The target is a bacterial guanylate cyclase domain-containing protein: MTSMNEDIAKNIVFDKLLGENSIPVRLRTKSSFSMGEIKILYHALDFLIDFYQEKTEIPKKLALVFVDVYGAFSFREGMYDKKMLNELEDIGIELQDKATQLLS

Starting antibody Fv, with heavy (HC) and light (LC) chains each numbered sequentially: VH: QVQLVQSGAEVKKPGASVKVSCKASGYTFTDAEIHWVRQAPGQGLEWVGWINAEEGFTFYAQKFRGRVTMTRDTSISTAYMELSRLRSDDTAVYYCARVLLLGGNSAWYLDPWGRGTLVTVSS VL: QAVLTQPPSVSGAPGQRVTISCTGSSSIFGRRPYVHWYQQLPGTAPKLLIYENNQRPSGVPDRFSGSKSGTSASLAITGLQAEDEADYYCQSLGPGILAYVFGGGTQLTVL

This is the structural model for those sequences.
Amino acid sequence: MTSMNEDIAKNIVFDKLLGENSIPVRLRTKSSFSMGEIKILYHALDFLIDFYQEKTEIPKKLALVFVDVYGAFSFREGMYDKKMLNELEDIGIELQDKATQLLS
Amino acid sequence: QVQLVQSGAEVKKPGASVKVSCKASGYTFTDAEIHWVRQAPGQGLEWVGWINAEEGFTFYAQKFRGRVTMTRDTSISTAYMELSRLRSDDTAVYYCARVLLLGGNSAWYLDPWGRGTLVTVSS
Amino acid sequence: QAVLTQPPSVSGAPGQRVTISCTGSSSIFGRRPYVHWYQQLPGTAPKLLIYENNQRPSGVPDRFSGSKSGTSASLAITGLQAEDEADYYCQSLGPGILAYVFGGGTQLTVL
Repeated sequence: MTSMNEDIAKNIVFDKLLGENSIPVRLRTKSSFSMGEIKILYHALDFLIDFYQEKTEIPKKLALVFVDVYGAFSFREGMYDKKMLNELEDIGIELQDKATQLLS
Repeated sequence: QVQLVQSGAEVKKPGASVKVSCKASGYTFTDAEIHWVRQAPGQGLEWVGWINAEEGFTFYAQKFRGRVTMTRDTSISTAYMELSRLRSDDTAVYYCARVLLLGGNSAWYLDPWGRGTLVTVSS
Repeated sequence: QAVLTQPPSVSGAPGQRVTISCTGSSSIFGRRPYVHWYQQLPGTAPKLLIYENNQRPSGVPDRFSGSKSGTSASLAITGLQAEDEADYYCQSLGPGILAYVFGGGTQLTVL
């Protein structure tokens, strides 16, 4: 069993969204990722939303992750099939919604 | 063939704990989550929570937080659900079910289900 | 809080068509693209019947079909047979898309 805490949640967010092994990079290089990773990322973000709810500051690195999170999951027609394009866009929308909650 | 084989029926007294197992076969255990769903006699389905098999992260329904613990052992492809401080209204059949994490967002459905484990809590 | 509302019971005669509704009580259900359906025969575990609104797993007869529009989803059973007598559950996701939400279930009786 792995329990969520601030350090684990932040590391999940950085690992999945920032850097050369992140999901956005893997999408651009046509490398695989799993929906399990996406689901864990949502869990980490929900934890952080609650953790930072009453705080007036967040780490800059955490804020940096969300600068273009919607665009990271958006692709031109033809890069993926239509169903996949829609699914990726839905992920981007959900992540941006969570980012908005975190930074509000 | 994908199978989820659950441990046998349990009879417990109020205040005790129960641990139900769910052994998976026929697929790569770490590609999926195991969900737990219970059904009290004559009642509908009630979702309890899930465990991610690869990384061991858990998420529980609010009603069960503080009383439920989900674990897994990847070496034997087995998930566990432990429910503590049992009450008579915890009497139910406890099902495990697989969610294969290869589909898109919100397409996560339960297939297959185990046959269920009856847990009876009586004084 | 997301709630999926199903009629508690429906009935039909052999050969007829019945429908079972699944209605979301919040705007969140209207944003969820997929509803899934499970059949629970008496004394057995639930079994996946329809996934992703309208897809049938291998082995499910084509007389079972599903649809979803906005805050409402529907399971249709045509050519009703005695063995269809069962409980039927819809399922979707709650807020934050981590929690699973089941409808209250519908008992189908074949007359």

However plausible they look, all structures and binding effects here are computed predictions, not measurements.

## Mutant 1

What would you expect if HC Phe59Val and LC Pro33Arg were applied to the starting design?

Prediction: Expect stronger binding, probably. HC Phe59 rests against target His43, which the smaller valine only grazes. LC Pro33 has no steady contact, while arginine just reaches target Glu94, possibly adding a charge attraction. HC Gly56 and Thr69 lose their contacts with target Thr2 and Met1, respectively. The contacts do not clearly explain the gain, and neither mutation can take sole credit. Both carry forward as the current lead.

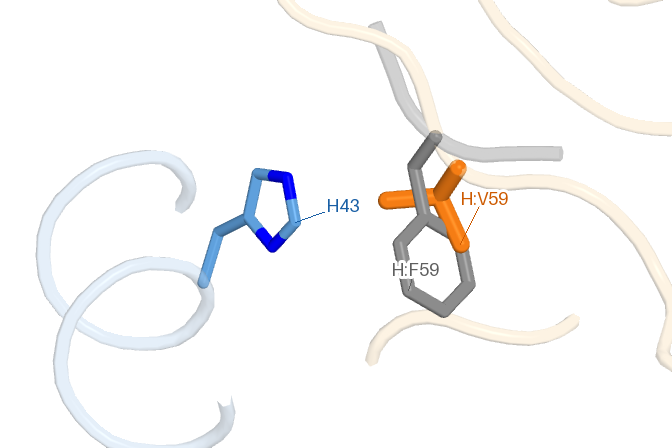
HC Phe59Val beside target His43, with the old side chain gray, the new one orange and the target blue. In every panel, a dashed line is a polar contact in that particular model; the text counts only contacts that most of the models share.

## Mutant 2

Do HC Glu33Tyr and HC Ser106Ile together reduce the current lead's affinity?

Prediction: Yes, affinity seems to fall sharply, and the mutant cannot be placed reliably on the target. In the lead, HC Glu33 forms a salt bridge with target Lys39, while HC Ser106 only brushes target Glu87. Tyrosine cannot supply the negative charge, which is a plausible cause, although the isoleucine may also contribute.

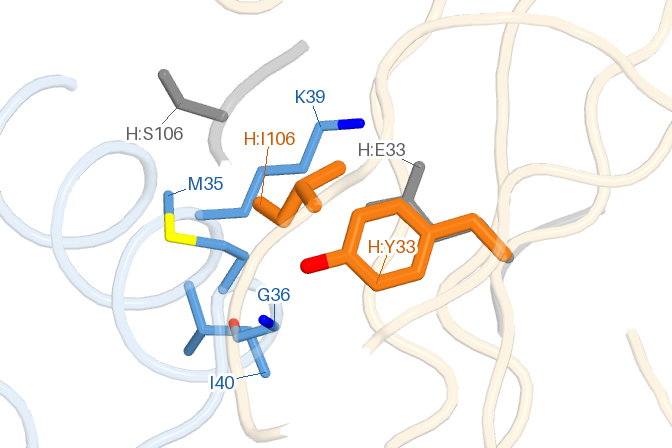
HC Ser106Ile and Glu33Tyr laid onto the lead's pose, near target Met35, Gly36, Lys39 and Ile40.

## Mutant 3

LC Arg32Tyr: keep or toss, binding-wise?

Prediction: Toss; modelled binding worsens. The arginine lies along target Asp90 and Ile93 and forms salt bridges with target Glu94 and Asp97. Tyrosine retains only a faint contact with Glu94. A rigid, neutral ring appears to suit this acidic stretch less well than a flexible, positive side chain.

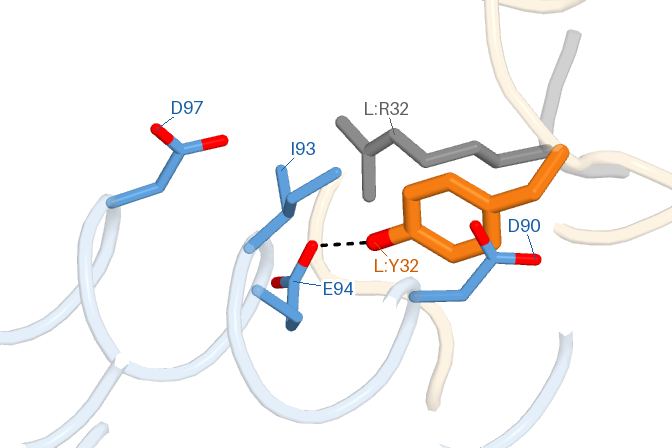
LC Arg32Tyr with target Asp90, Ile93, Glu94 and Asp97.

## Mutant 4

What is the net effect on binding when the current lead is given LC Leu98Ile?

Prediction: A net loss in computed binding. Leucine nestles against target Lys39, Tyr42 and His43, whereas isoleucine reaches only the last two. Branching closer to the backbone probably spoils the fit. New contacts from HC Asn52 to target Ile40 and from LC Arg33 to target Glu94 do not make up the difference.

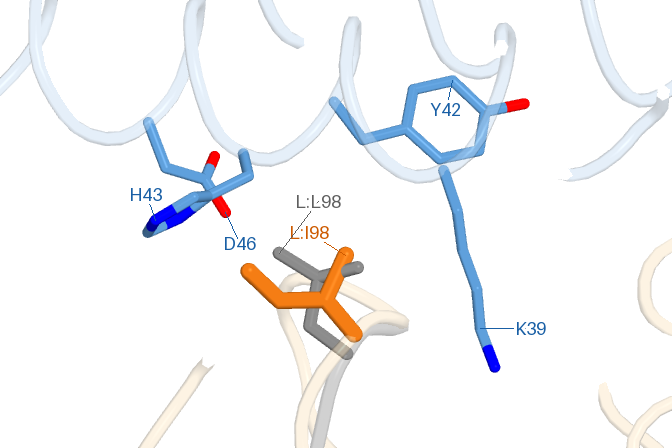
LC Leu98Ile among target Lys39, Tyr42, His43 and Asp46.

## Mutant 5

Would ordering HC Phe57Ile with HC Leu101Tyr give me a better binder than I have now?

Prediction: No, probably an equivalent one, so the lead stays. HC Phe57 spans target Thr2, Met4, Ile12, Ile40 and His43, while isoleucine keeps only Ile40. HC Tyr101 still meets target Gly36 but lacks leucine's backbone hydrogen bond to target Met35. A new salt bridge from LC Arg31 to target Glu94 may offset these losses, but the contacts do not fully explain the tie.

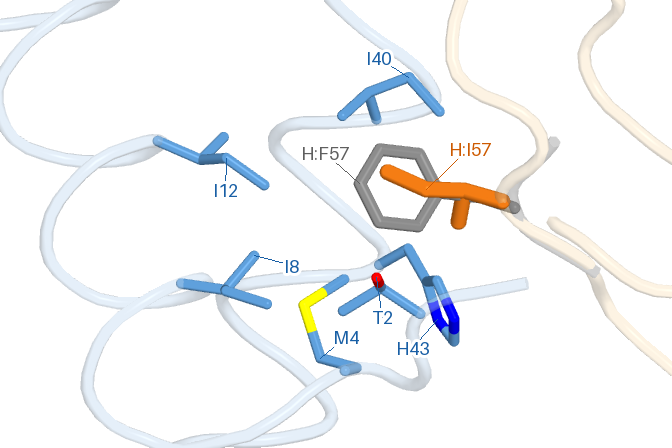
HC Phe57Ile with target Thr2, Met4, Ile8, Ile12, Ile40 and His43.

## Mutant 6

What would you expect if HC Thr58Ala were applied to the current lead?

Prediction: Expect stronger binding, probably. Both residues hydrogen-bond to target His43 through the backbone, so threonine's hydroxyl is not needed for that contact. HC Asn52 also settles against target Ile40. The smaller side chain may help the CDR-H2 loop seat itself, an indirect effect. This mutant becomes the current lead.

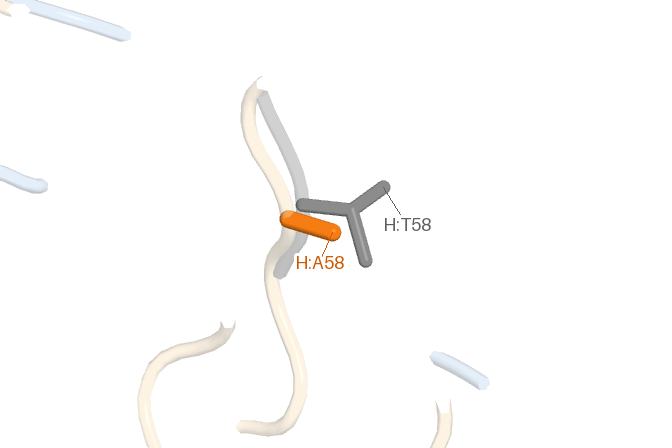
HC Thr58Ala, with no target residue close enough to be drawn.

## Mutant 7

Do HC Trp108Tyr and LC Tyr100Trp together reduce affinity for the target?

Prediction: Yes, affinity seems to drop steeply, and no dependable bound structure emerges. In the lead, HC Trp108 lies against target Met35 and Lys39, and LC Tyr100 hydrogen-bonds to the same lysine. Both positions stay aromatic, so ring shape and the placement of polar groups probably matter here. The two effects cannot be separated.

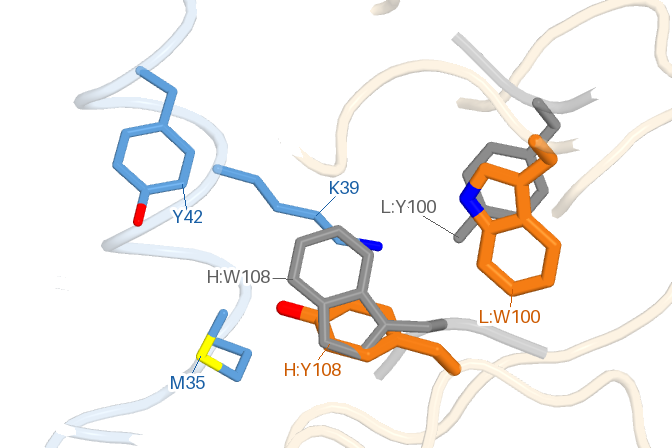
HC Trp108Tyr and LC Tyr100Trp near target Met35, Lys39 and Tyr42.

## Mutant 8

HC Leu101Arg: keep or toss, binding-wise?

Prediction: Toss; expected binding is far worse, and the mutant's position on the target is uncertain. Leucine sits against target Gly36, with a backbone hydrogen bond to target Met35. Tyrosine is tolerated here in mutant 5, so bulk alone is an unlikely cause. A positive charge near target Lys39 is a more plausible one.

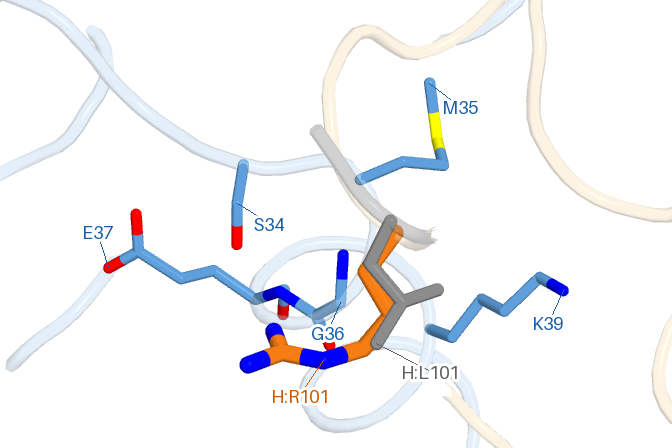
HC Leu101Arg laid onto the lead's pose, near target Ser34, Met35, Gly36, Glu37 and Lys39.

## Mutant 9

What is the net effect on binding of adding LC Tyr100Phe to the current lead?

Prediction: A net loss is expected. Phenylalanine lacks tyrosine's hydroxyl, and the hydrogen bond to target Lys39 disappears, leaving the ring without a steady target contact. HC Gly104 and Ser106 gain hydrogen bonds to target Glu87, but these apparently do not compensate.

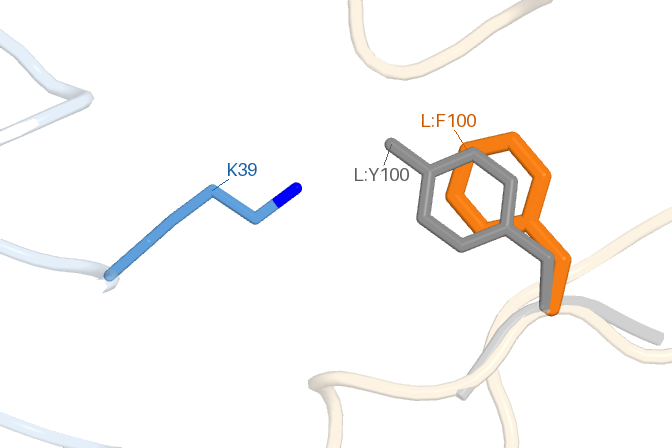
LC Tyr100Phe beside target Lys39.

## Mutant 10

Would ordering HC Val99Ile give me a better binder than the current lead?

Prediction: No, likely a much worse one. Valine and isoleucine both only skim target Lys39. Elsewhere, HC Ala107 loses target Met35, HC Ser106 gains a hydrogen bond to target Glu87, and LC Arg32 changes partners. These shifts do not explain so large a drop, though the extra carbon might crowd the binder residues around the lysine.

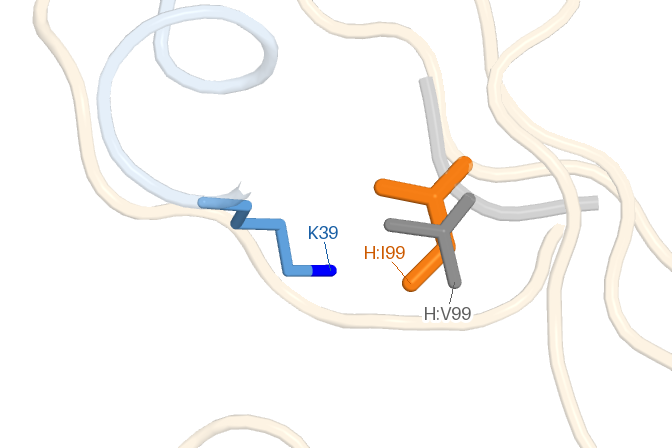
HC Val99Ile beside target Lys39.

## Mutant 11

What would you expect if LC Glu52Arg were applied to the current lead?

Prediction: Expect weaker binding, likely. Glutamate forms a salt bridge with target Lys83 while sitting near the like charge of target Glu87. Arginine reverses this, pairing with Glu87 and facing Lys83. Each has an attraction and a repulsion, so the contacts alone do not explain the loss. The shorter glutamate may have the better geometry.

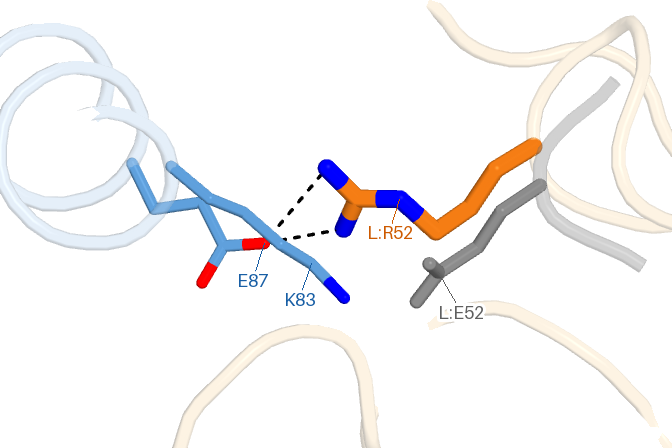
LC Glu52Arg with target Lys83 and Glu87.

## Mutant 12

Does HC Glu33Gln reduce the binder's affinity for the target?

Prediction: Yes, affinity seems to decrease greatly. Glutamine is nearly the same size as glutamate, and it still lies against target Lys39 and hydrogen-bonds to it, but it cannot form the salt bridge. This single mutation points to the negative charge as the key feature, which also fits mutant 2.

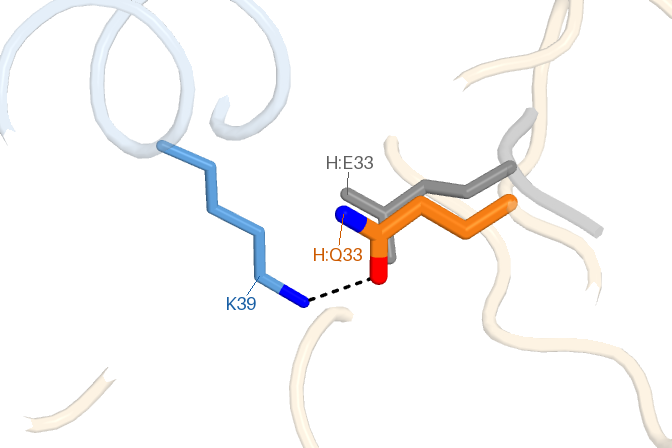
HC Glu33Gln beside target Lys39.

## Mutant 13

HC Asn105Ile, HC Trp108Asn and LC Ile97Gly together: keep or toss?

Prediction: Keep; modelled binding improves. HC Asn105 leans on target Lys83, whereas isoleucine leans on target Glu87. HC Asn108 replaces tryptophan's packing against target Met35 and Lys39 with a hydrogen bond to the lysine. LC Gly97 gives up most of isoleucine's contact with target Tyr42 and Glu94.

Meanwhile, LC Arg32 and Arg33 gain salt bridges to target Glu89 and Glu94, respectively, perhaps because glycine leaves more room. This result cannot single out any mutation, and all three enter the current lead.

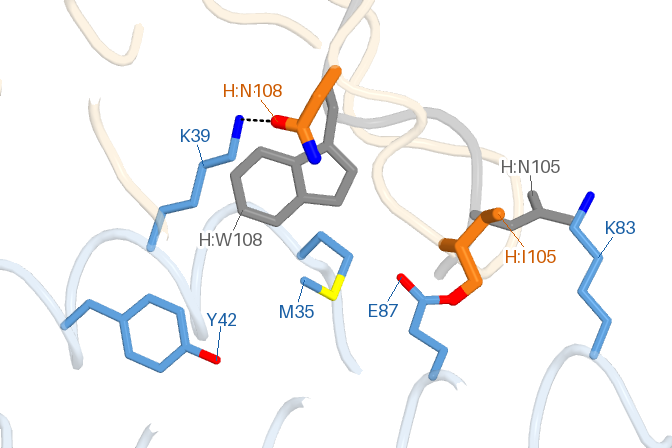
HC Asn105Ile and Trp108Asn with target Met35, Lys39, Tyr42, Lys83 and Glu87.

## Mutant 14

What is the net effect on binding when the current lead receives HC Glu33Ala and LC Gly96His?

Prediction: A large net loss is expected, with no trustworthy model of the complex. Alanine cannot maintain the salt bridge to target Lys39, and mutant 12 suggests that this alone could be enough. LC Gly96 makes a backbone hydrogen bond to target Lys98, which a bulky histidine might also disturb.

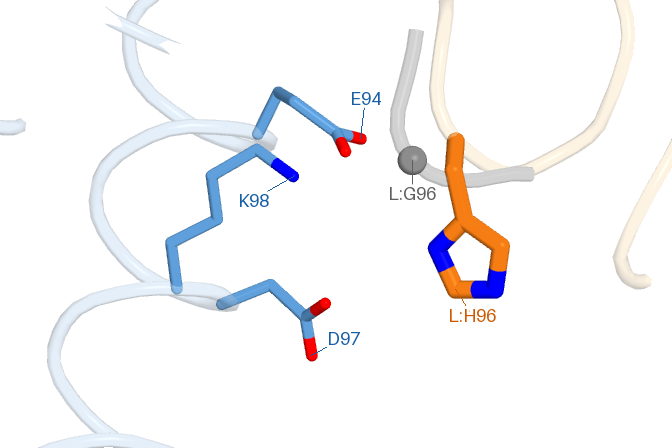
LC Gly96His near target Glu94, Asp97 and Lys98.

## Mutant 15

Would ordering HC Leu101Tyr with LC Arg32Asn give me a better binder than I have now?

Prediction: No, likely an equivalent one, and the lead is unchanged. HC Tyr101 keeps leucine's contact with target Gly36 and adds target Met35. LC Asn32 stays against target Asn86, loses Asp90, and makes a hydrogen bond to Glu89 in place of arginine's salt bridge. LC Arg31 gains a salt bridge to target Asp97. Both mutations may be tolerated, or their effects may cancel.

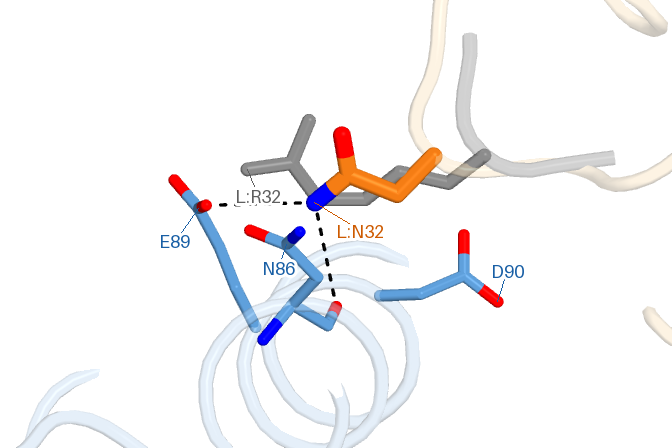
LC Arg32Asn with target Asn86, Glu89 and Asp90.

## Mutant 16

What would you expect if LC Leu98Asp were applied to the current lead?

Prediction: Expect much weaker binding, likely. Aspartate touches and hydrogen-bonds to target His43, but gives up leucine's packing against target Lys39 and Tyr42. It also brings a negative charge close to target Asp46. Together with mutant 4, this suggests that the site needs both leucine's nonpolar character and its shape.

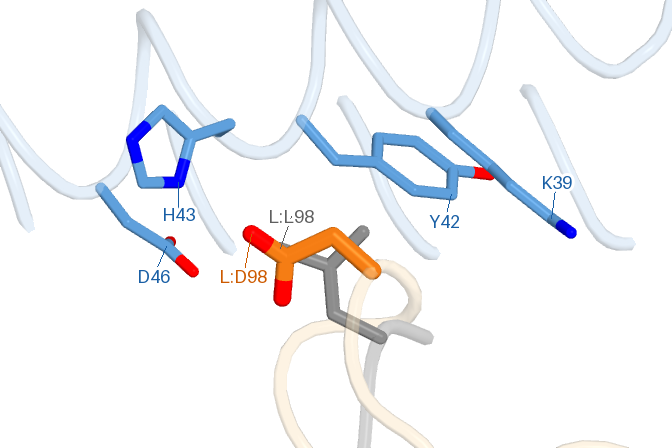
LC Leu98Asp among target Lys39, Tyr42, His43 and Asp46.

## Mutant 17

Does HC Asn108Trp reduce the current lead's affinity?

Prediction: No, affinity seems to increase. Tryptophan trades asparagine's hydrogen bond to target Lys39 for broad contact with that lysine and target Met35, whose long side chains suit a flat ring. HC Ile105 now reaches target Ile91, and the HC Ala58 and Leu101 backbones bond to target His43 and Ser34, respectively.

This mutant becomes the current lead. Since it reverses one mutation of mutant 13, the earlier gain probably comes from HC Asn105Ile, LC Ile97Gly or both.

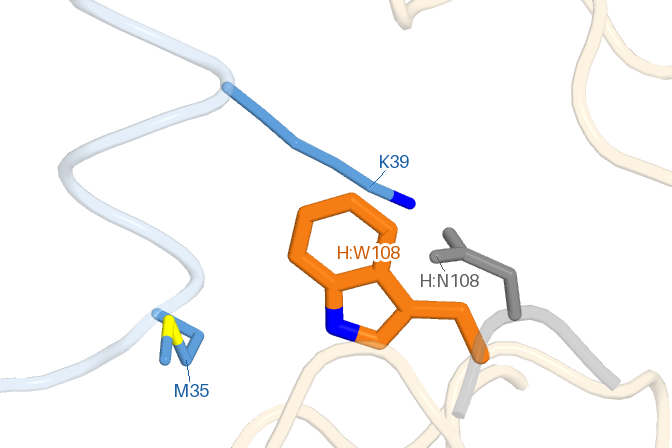
HC Asn108Trp with target Met35 and Lys39.

## Mutant 18

HC Gly104Leu with HC Trp108Asn: keep or toss, binding-wise?

Prediction: Toss; computed binding worsens. HC Gly104 only grazes target Met35 and Glu87, while leucine reaches the hydrophobic target residues Phe33, Met84 and Leu88. However, HC Asn108 again replaces tryptophan's packing with a hydrogen bond to target Lys39, an exchange that mutant 17 indicates is unfavorable. Any benefit from the leucine is too small to cover it, and its effect alone is unknown.

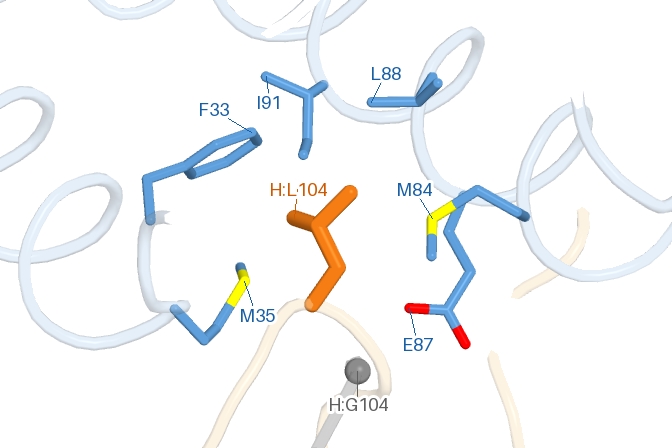
HC Gly104Leu with target Phe33, Met35, Met84, Glu87, Leu88 and Ile91.

## What this target wants

Mutant 17 is the best design overall and is predicted to bind far better than the start. It carries HC Thr58Ala, Phe59Val and Asn105Ile, along with LC Pro33Arg and Ile97Gly.

Its sequence is: VH: QVQLVQSGAEVKKPGASVKVSCKASGYTFTDAEIHWVRQAPGQGLEWVGWINAEEGFAVYAQKFRGRVTMTRDTSISTAYMELSRLRSDDTAVYYCARVLLLGGISAWYLDPWGRGTLVTVSS VL: QAVLTQPPSVSGAPGQRVTISCTGSSSIFGRRRYVHWYQQLPGTAPKLLIYENNQRPSGVPDRFSGSKSGTSASLAITGLQAEDEADYYCQSLGPGGLAYVFGGGTQLTVL

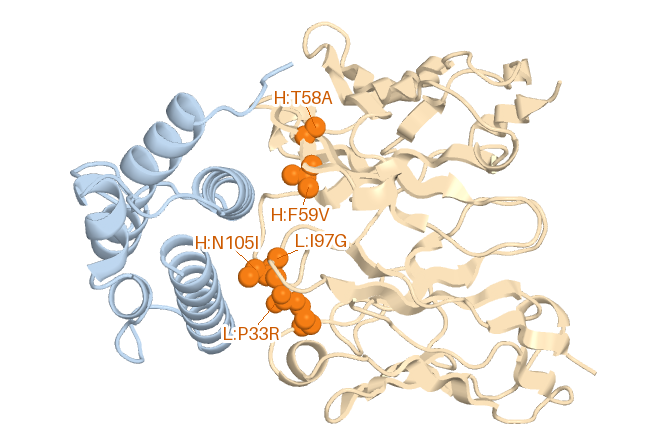
The final complex, with the target pale blue, the binder pale orange and side chains that differ from the start as orange spheres.

Above all, the predictions favor surrounding target Lys39 with a negative charge from HC Glu33, a broad ring from HC Trp108, a hydroxyl from LC Tyr100 and a well-fitted nonpolar side chain from LC Leu98, which also covers target Tyr42 and His43.

Around this core they favor a small residue at HC 58 and glutamate at LC 52, facing target Lys83. LC Arg32 and Arg33 meet the target's acidic stretch around Asp90 and Glu94, and HC Ile105 offers a nonpolar surface to target Ile91. The gains involving HC Val59, HC Ile105, LC Arg33 and LC Gly97 appear only in combinations. Paired mutations suggest some latitude for isoleucine at HC 57, tyrosine at HC 101 and asparagine at LC 32.

The predictions disfavor neutralizing HC Glu33, placing arginine at HC 101 or LC 52, aspartate at LC 98, or tyrosine at LC 32. Near target Lys39, even conservative mutations such as HC Val99Ile, LC Leu98Ile and LC Tyr100Phe are expected to weaken binding.